The target is a nuclear transport factor 2 family protein from Rhodothermales: MRSLLLTLLLAGSLSAPALSQEVDWPEAAPEDVETLDGIMRAYYEVVSGAEGDPAEWERDKSLHIPEALVVITSARGDSVVFRPISISDWHANSGPVRARSFYEYEISREVRQHGSTVHVWSTYEWKSAPDGPVGGRGINSIEMVWDGSRYWITSWSFDGRGTPVPLEYMPQDIPGAWNGDR

The starting binder is a nanobody, numbered sequentially along its chain: QVQLQESGGGLVQAGGSLRLSCAASGRTDDINAMGWFRQAPGKEREFVAAIDWDGDSTYDADSVKGRFAISRDNAKNTVYLQMNSLKPEDTAVYYCAASVFPGPGFPFLLFFYWGQGTQVTVSS

In silico complex, binder last:
């Protein structure tokens, strides 16, 4: 049955097994996902906005595979507590509007790529107002795949403890370093 | 840890009203919002309403706007959901939830703590 179905799928109309695509999942804008710069820009734009504005849940979902895993870390005294959550549960367990004004942007990145697999070590800053002081810095560790047509985020994590960013991951004056658009 | 205790669920006729309560206990210092979600049989859990501690801002799902109102007491450990003009479509298990931030750089309410739920049944 399995090997016969695999052999015969070249005919095109045979029923396919149920896949994760049964979940209603938003379609991405091509400019958000067809380039690495595009998906990294979209990744930060979706979390940025004014308090009370609608959350961009549909756009954020569209950057990720439905099964994508996010790991949030935080402090509890001297200990680290971490909370893994799927991107689907993240949005299902969140309210529909932004709780705070928050503007996050990338200031540096390191990229490792082999074929379809991509990892981005992305240094960010955030502000509570577009022209305000920097509120903090951190690093998003982001795993992606390229499927032949677009990038997909498969997982990411960040340190919620406010750990200082090492100088080696801040903007660098070396050939090939990406130091933000702005 | 945070414990959440719902109360006030039950059976009510369409057009009627019901008031849900949720009391938070335990390590409540980190809570910065509380809210309500609901889950009807065979459906995904959905957001209903929330109130945050900063500025006393309220947030309502479109499906309940104008009919449901969330509030909290002055002591901030208890929230209420006043449900008016109830419809059979409001039949669900209602879950109280509490939000914490992992840190100051987090723009969304993300609910980590959940009550066991209270049944609301609206008969036609």
């Amino acid at each position: 049955m399995r090997s016969l179905l695999l052999t015969l799928l070249l005919a095109g109309s045979l029923s396919a097994p149920a896949l994760s695509q049964e979940v209603d999942w938003p379609e991405a804008a091509p400019e958000d996902v067809e380039t690495l710069d595009g998906i990294m820009r979209a990744y930060y734009e979706v979390v940025s906005g004014a308090e009370g504005d609608p959350a961009e849940w549909e756009r954020d979902k569209s950057l990720h595979i439905p099964e994508a895993l996010v790991v949030i870390t935080s402090a509890r005294g001297d200990s680290v507590v971490f909370r893994p959550i799927s991107i689907s549960d993240w949005h299902a367990n969140s309210g529909p509007v932004r709780a705070r004004s928050f503007y996050e942007y990338e200031i540096s990145r390191e990229v490792r790529q082999h074929g379809s697999t991509v990892h981005v070590w992305s240094t960010y800053e955030w502000k509570s107002a577009p022209d305000g002081p920097v509120g903090g810095r951190g690093i998003n560790s982001i795993e992606m795949v390229w499927d032949g047509s677009r990038y997909w985020i498969t997982s990411w994590s960040f340190d919620g403890r406010g750990t200082p960013v090492p100088l080696e991951y801040m903007p660098q004056d070396i050939p090939g370093a990406w130091n933000g658009d702005r | 840890q945070v414990q959440l205790q719902e109360s006030g669920g039950g059976l009510v006729q369409a057009g009627g009203s019901l008031r849900l309560s949720c009391a938070a206990s335990g390590r409540t210092d980190d809570i910065n919002a509380m809210g309500w979600f609901r889950q009807a049989p065979g459906k995904e859990r959905e957001f209903v309403a929330a109130i945050d501690w900063d500025g006393d801002s309220t947030y309502d799902a479109d499906s309940v706007k104008g009919r449901f109102a969330i509030s909290r007491d002055n002591a901030k450990n208890t929230v209420y959901l006043q449900m008016n003009s109830l419809k059979p479509e409001d039949t669900a298990v209602y879950y109280c939830a509490a939000s914490v931030f992992p840190g100051p750089g987090f723009p969304f309410l993300l609910f980590f703590y959940w009550g066991q739920g209270t049944q609301v049944t609206v008969s036609s």

Every structure and outcome here is a computed prediction, and none has been checked by experiment.

We begin with P104Q/L110R/F112W, all in the binder's CDR3 loop. Pro104 grazes target Arg100 and Trp126, Leu110 rests against target Trp90 and Asn93, and Phe112 lies on target Arg83. What this candidate does to predicted binding is reduce it sharply. It cannot be placed reliably, so there are no new contacts to read, though a charge at 110 may suit the target's tryptophan poorly. The starting design remains our baseline, the best design so far.

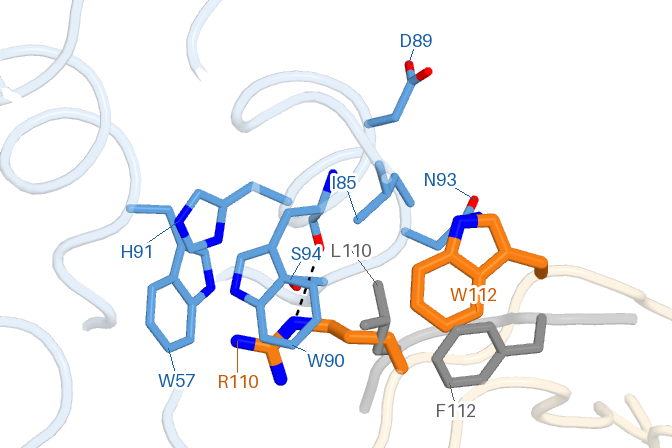
L110R and F112W near target Ile85, Trp90 and Asn93, with old side chains gray, new ones orange and target residues blue. The close-ups each come from a single predicted structure, whose polar contacts are dashed; the text counts only contacts that most of the models share.

Next is Y59W/G103L/F106M. Tyr59, in CDR2, touches target Val97, Gly103 has no steady partner, and Phe106 sits against target Trp90 and Phe158. The predicted consequence for complex formation is essentially nil, and the baseline stays. Trp59 meets target Ala99, Leu103 reaches target Phe158 and Gly160, and Met106 keeps target Trp90 while making a backbone hydrogen bond to target Arg100. Binder Phe37 loses target Asn93, so gains and losses may cancel.

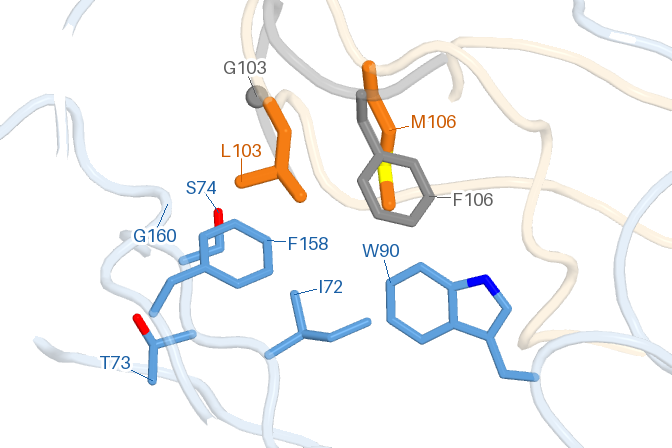
F106M and G103L with target Ile72, Trp90, Phe158 and Gly160.

Now the binder receives N32L/Y59I/F111L. Asn32, in CDR1, makes no lasting contact, Tyr59 touches target Val97, and Phe111 shares a backbone-to-backbone hydrogen bond with target Asn93. The predicted outcome for binding is a decline. No dependable arrangement emerges to explain it. Leucine could make the same backbone bond, so perhaps a lost aromatic ring, at 59 or 111, is what matters.

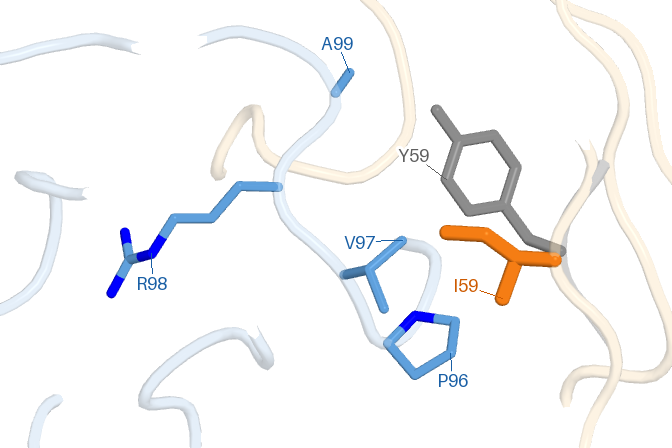
Y59I, laid onto the earlier design's pose, beside target Pro96, Val97, Arg98 and Ala99.

Consider S57R/G103S. Ser57, in CDR2, only brushes target Glu51, and Gly103 has no steady contact. What this candidate does to predicted binding is improve it, and it becomes the baseline. Arg57 forms a salt bridge with target Glu51, and Ser103 settles against target Gly160. A long, positive side chain plausibly reaches an acid that serine could hardly touch, although either mutation could be responsible for the gain.

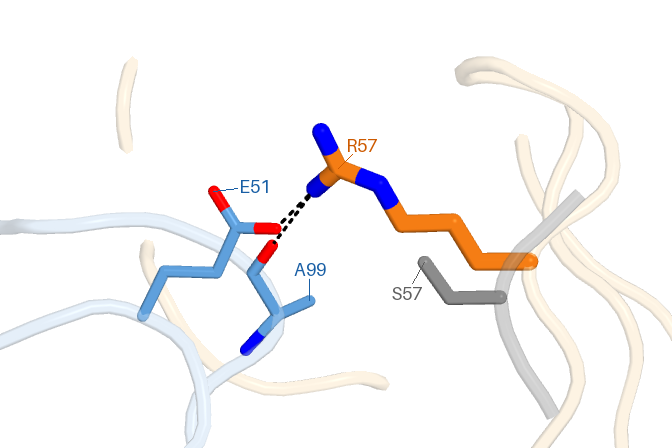
S57R with target Glu51 and Ala99.

On that baseline comes P102W/F112E. Pro102 leans on target Ile72, and Phe112 on target Arg83. The predicted consequence for complex formation is a large loss. Glu112 stays against target Arg83 and even forms a salt bridge with it, but Trp102 leaves target Ile72 and merely skims target Arg100. A new charge pair apparently cannot make up for losing the proline's fit, the phenyl ring, or both.

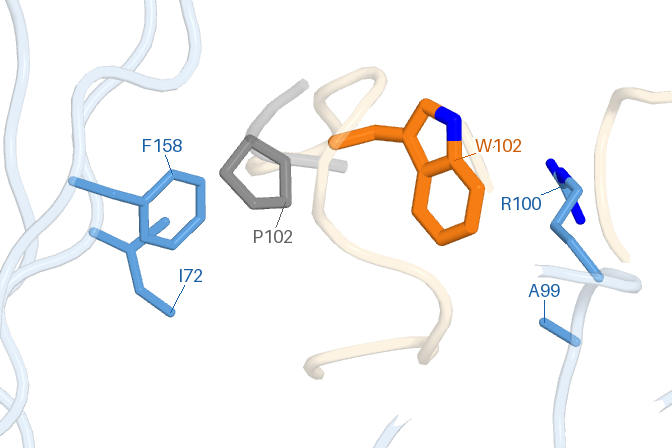
P102W with target Ile72, Ala99, Arg100 and Phe158.

The next change is F108E/L110S. Phe108 nestles among target Val47, Ala55, Trp57, Val97 and Arg98, while Leu110 covers target Trp90 and Asn93. The expected outcome for binding is a steep decline. The model finds no trustworthy placement. A likely reason is that polar groups, especially a carboxylate, pay heavily to give up water against largely nonpolar surfaces.

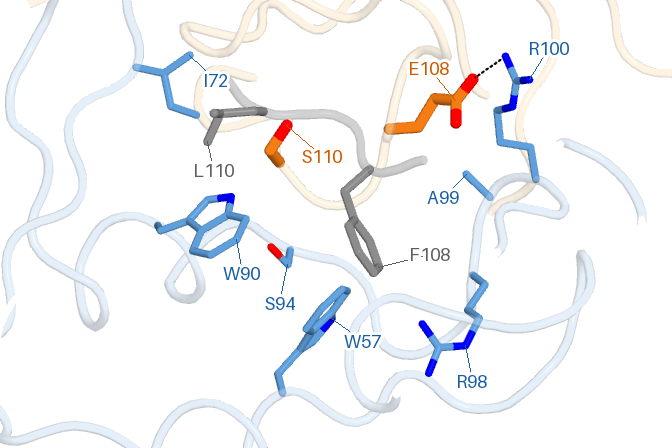
F108E and L110S with target Trp57, Trp90 and Arg98.

With D30A/Y59R/F111Y we touch all three CDRs. Asp30 grazes target Arg76, Tyr59 in this baseline lies on target Ala99, and Phe111 bonds to the backbone of target Asn93. What the candidate does to modelled binding is reduce it greatly. Its structure is too uncertain to assign a cause, though once again positions 59 and 111 have changed together.

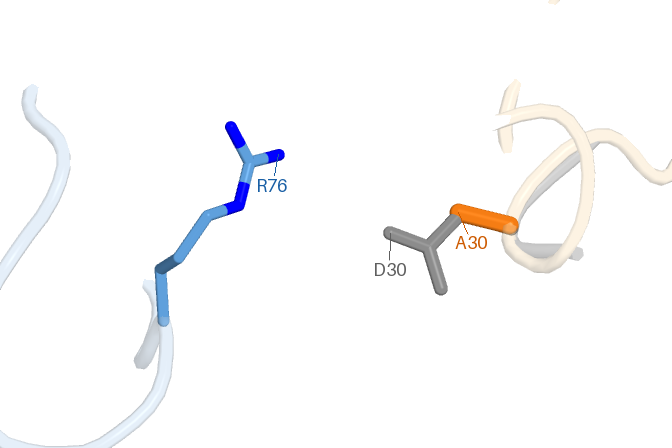
D30A, laid onto the earlier design's pose, beside target Arg76.

Now take P104N/F112Y/Y113Q. Pro104 lightly touches target Trp126 and Gly160, and Phe112 lies on target Arg83, which binder Tyr113 just reaches. The computed consequence for complex formation is a loss. Asn104 still skims target Trp126 and Tyr112 keeps target Arg83, but Gln113 has no steady partner, and binder Leu110 comes away from target Asn93. These mutations may loosen the loop beyond their own positions.

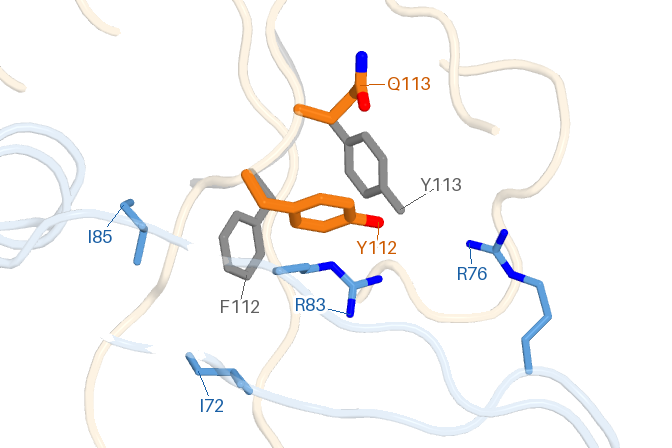
F112Y and Y113Q with target Ile72, Arg76, Arg83 and Ile85.

Another change is made to the binder: R27Y/F106M/P107M. Arg27, in CDR1, sits against the like-charged target Arg76. Phe106 contacts target Trp90 and has a backbone hydrogen bond to target Arg100, while Pro107 rests on target Phe102 and bonds to the backbone of target Ala99. The predicted outcome for binding is a decline. Tyr27 keeps its contact without the repulsion, Met107 adds target Val47, and further contacts appear elsewhere, yet Met106 loses target Trp90 and the hydrogen bond. Methionine did reach that tryptophan earlier, with Pro107 intact, so the proline may help position its neighbor.

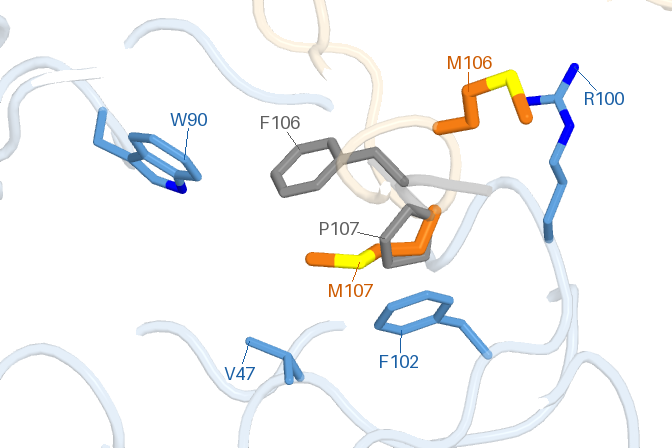
P107M and F106M with target Val47, Trp90, Arg100 and Phe102.

P104F/F106Q/P107W alters the same stretch, where Pro104 brushes target Trp126 and Gly160, Phe106 meets target Trp90 and Arg100, and Pro107 meets target Ala99 and Phe102. What this does to predicted binding is essentially nothing, so the baseline holds. The binder does shift, however. Phe104 finds target Phe102, Trp126 and Phe158, Gln106 hydrogen-bonds through backbone to target Trp90, and Trp107 spreads over target Val70, Ile72, Trp90, Trp156 and Phe158. Meanwhile binder Phe108 loses target Trp57 and Arg98, which suggests one hydrophobic anchor has been traded for another.

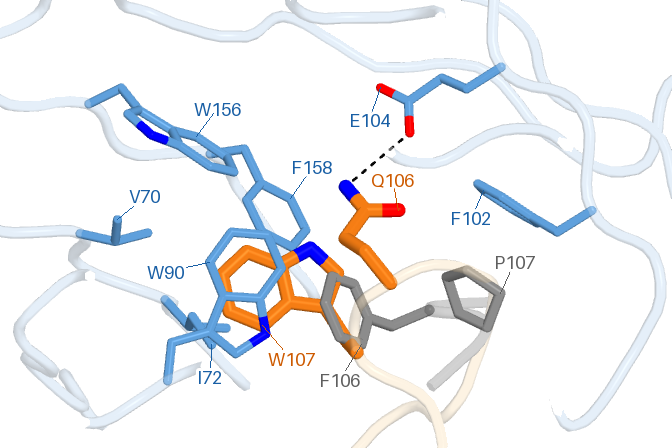
P107W and F106Q, with the old binder laid onto the new pose, among target Val70, Ile72, Trp90, Trp156 and Phe158.

We turn to S103G/L109Y. Ser103 touches target Gly160, and Leu109 lies on target Ala99 while bonding to the backbone of target Gly95. The predicted consequence for complex formation is a loss. Gly103 hardly reaches target Gly160, the backbone bond of Tyr109 goes to target Ser94 instead, and binder Leu110 exchanges target Asn93 for Ile72. The larger ring may displace this segment, though removing the serine could also contribute.

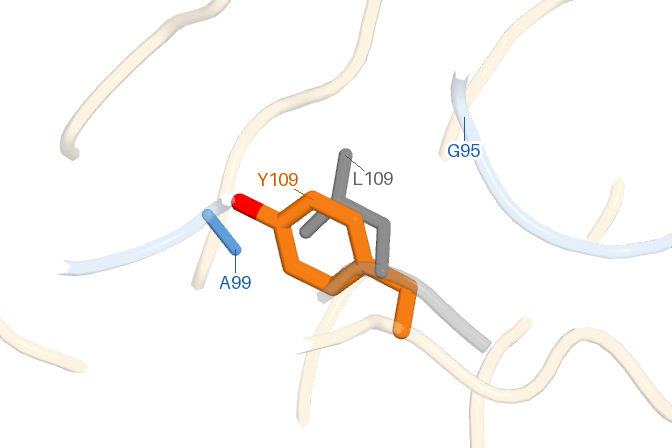
L109Y with target Gly95 and Ala99.

The binder next takes F106S/F108G. Phe106 sits against target Trp90, and Phe108 fills the site around target Val47, Ala55 and Trp57. The modelled outcome for binding is a decline. Ser106 only grazes target Phe102, and Gly108 target Ala99. Binder Pro107 picks up target Val47, but that probably replaces little of the surface two rings had buried.

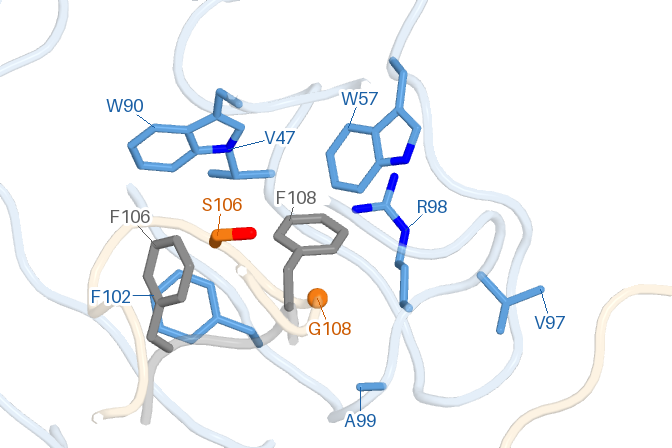
F108G and F106S with target Val47, Trp57, Trp90 and Phe102.

Here is R57K/F101E/L109I. Arg57 pairs with target Glu51, Phe101 lies against target Arg100, and Leu109 contacts target Gly95 and Ala99. What this candidate does to predicted binding is improve it, and all three mutations enter the baseline. Lys57 keeps the salt bridge and adds a hydrogen bond to the backbone of target Ala99. Ile109 preserves leucine's contacts, and Glu101 has no steady partner in this model. The added bond may help, as may an acid near the target's arginine, but neither is tested alone.

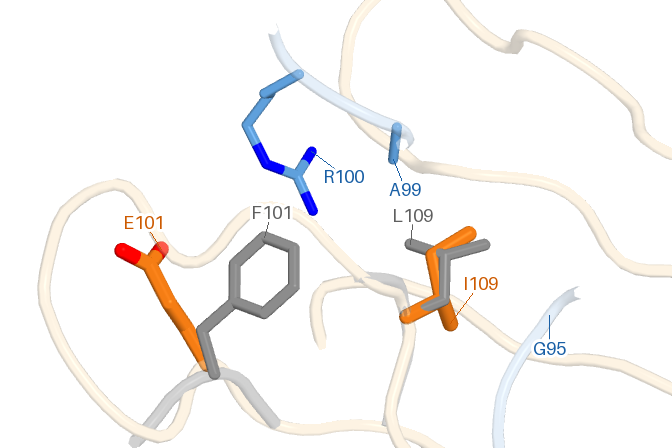
L109I and F101E with target Gly95, Ala99 and Arg100.

Then comes S103I/P107F. Ser103 touches target Gly160, and Pro107 rests on target Phe102 with backbone hydrogen bonds to target Ala99 and Arg100. The expected consequence for complex formation is a heavy loss. Ile103 reaches target Ile72 and Phe158, and Phe107 contacts target Val47, Arg98 and Phe102, but those backbone bonds are gone. Binder Tyr59, Pro102 and Phe108 also lose target Val97, Ile72 and Val47, respectively. The bulkier residues seem to take surface their neighbors were already using.

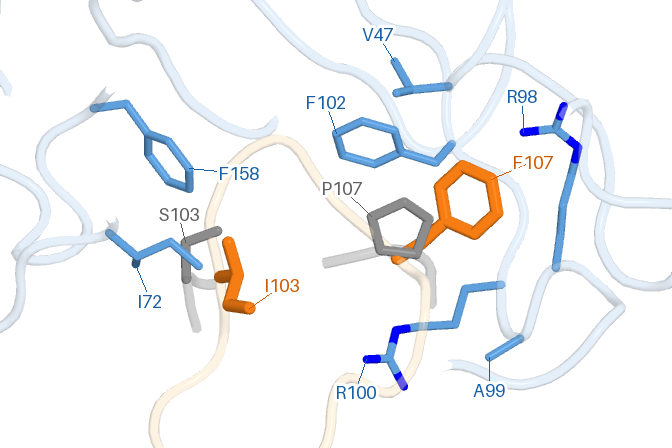
P107F and S103I with target Val47, Ile72, Arg98, Phe102 and Phe158.

Now the change is K57R/Y59F/F106Y. Lys57 bonds to target Glu51 and Ala99, Tyr59 lies over target Val97 and Ala99, and Phe106 meets target Trp90 and Arg100. The predicted outcome for binding is an improvement, and this becomes the baseline. Arg57 keeps both bonds despite nearing the positive target Arg100, and Phe59 stays on target Ala99. Tyr106 both presses against target Trp90 and hydrogen-bonds to it. Binder Pro104 gains a backbone bond to target Trp126, Phe112 reaches target Ile72, and Pro107 gains target Val47 while losing its bond to target Arg100. Tyrosine plausibly helps by adding a polar bond without giving up the ring, though the credit belongs to the set.

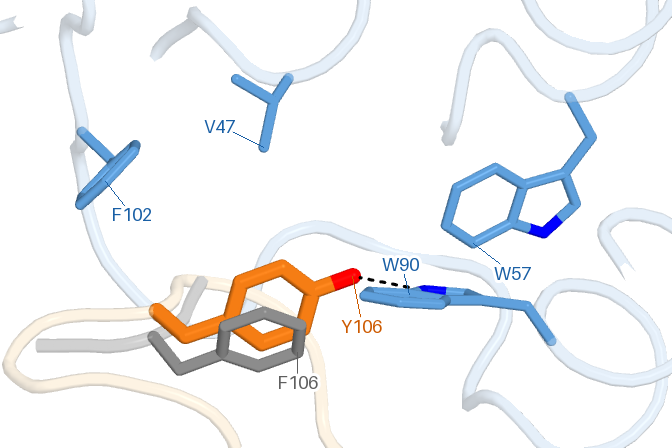
F106Y with target Val47, Trp57, Trp90 and Phe102.

Consider S103N/G105S/L110Y. Ser103 contacts target Phe158 and Gly160, Gly105 skims target Arg100, Phe102 and Trp126, and Leu110 covers target Trp90 and Asn93. What this does to computed binding is essentially nothing, and the baseline is kept. Asn103 retains target Phe158, Ser105 hydrogen-bonds to target Tyr124, and Tyr110 keeps both of leucine's partners. Position 110 appears to accept a ring, and the extra hydrogen bonding may only repay the cost of displacing water.

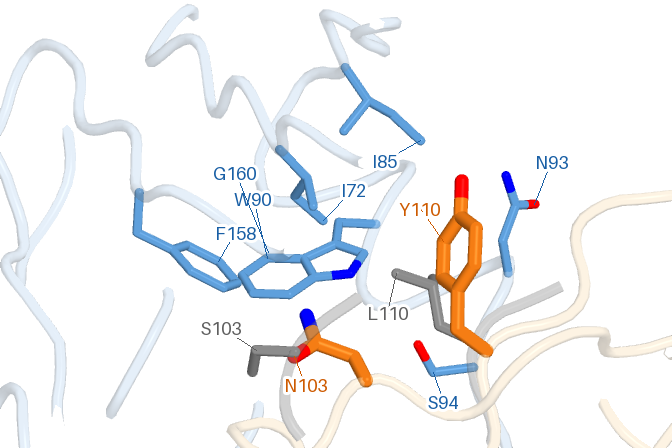
L110Y and S103N with target Trp90, Asn93, Phe158 and Gly160.

Next is P102F/Y106H/F111T. Pro102 leans on target Ile72, Tyr106 engages target Trp90, and Phe111 bonds to the backbone of target Asn93. The predicted consequence for complex formation is a large loss. With no reliable structure, contacts cannot explain it, but it echoes the earlier candidates that replaced binder Pro102 or Phe111, residues that may support the loop's shape.

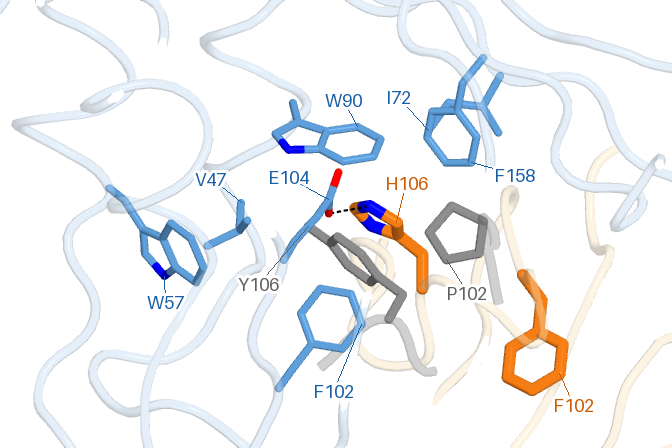
Y106H and P102F with target Ile72, Trp90, Phe102 and Phe158.

The binder now receives F59I/E101A/G105L. Phe59 rests on target Ala99, Glu101 in this baseline forms a salt bridge with target Arg100, and Gly105 brushes target Arg100, Phe102 and Trp126. The predicted outcome for binding is a steep decline. Ile59 keeps its contact, and Ala101 loses the bridge, although binder Asp54 takes it over. Leu105 presses on target Trp126, while binder Ser103, Pro104 and Pro107 lose their links to target Gly160, Trp126 and Val47. Crowding at the loop's tip is one plausible cause, alongside the missing acid and ring.

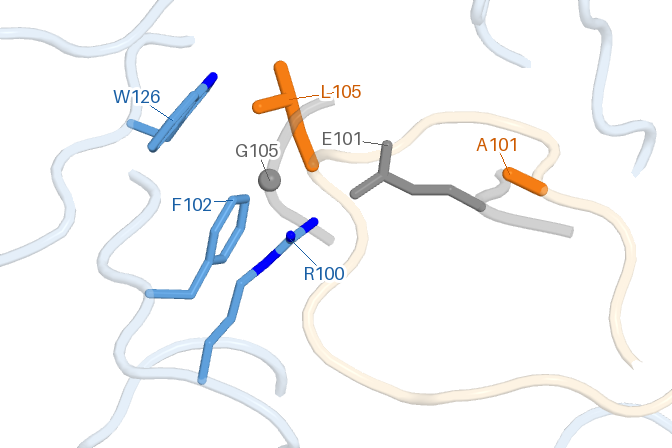
G105L and E101A with target Arg100, Phe102 and Trp126.

The best design overall therefore carries S57R/Y59F/F101E/G103S/F106Y/L109I. It is predicted to bind far better than the start, and its interface is modelled with confidence.

Its sequence is: QVQLQESGGGLVQAGGSLRLSCAASGRTDDINAMGWFRQAPGKEREFVAAIDWDGDRTFDADSVKGRFAISRDNAKNTVYLQMNSLKPEDTAVYYCAASVEPSPGYPFILFFYWGQGTQVTVSS

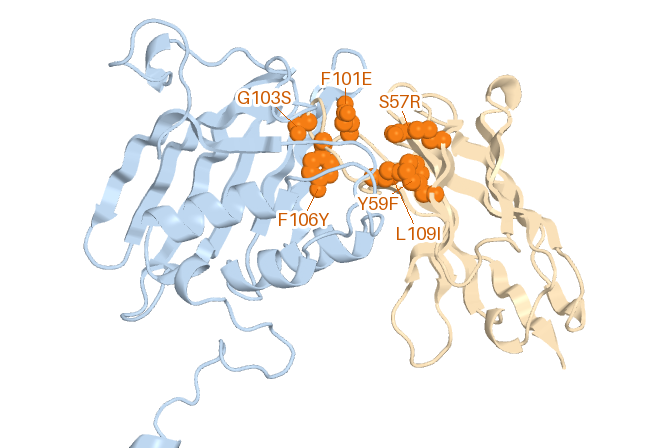
The whole final complex, with the target pale blue, the binder pale orange and the side chains that differ from the start as orange spheres.

So what does this target want from a binder? The predictions favor a largely hydrophobic CDR3, with phenylalanine at 108 among target Val47, Ala55 and Trp57, tyrosine at 106 against target Trp90, and leucine or tyrosine at 110 beside that same tryptophan. They favor keeping Pro107, Ile109 and Phe111, whose backbones pair with target Ala99, Gly95 and Asn93, along with Pro102 on target Ile72 and Phe112 on target Arg83. Around that core, they favor arginine or lysine at 57 for target Glu51, an aromatic ring at 59, a small serine at 103 and perhaps an acid at 101 for target Arg100.

Because the mutations come in groups, each of these preferences is an inference. The predictions argue against charged or very small residues at binder positions 108 and 110, large rings at 102, and added bulk that pushes neighboring residues off the target. In these models, a new contact is most promising when the existing hydrophobic anchors stay in place.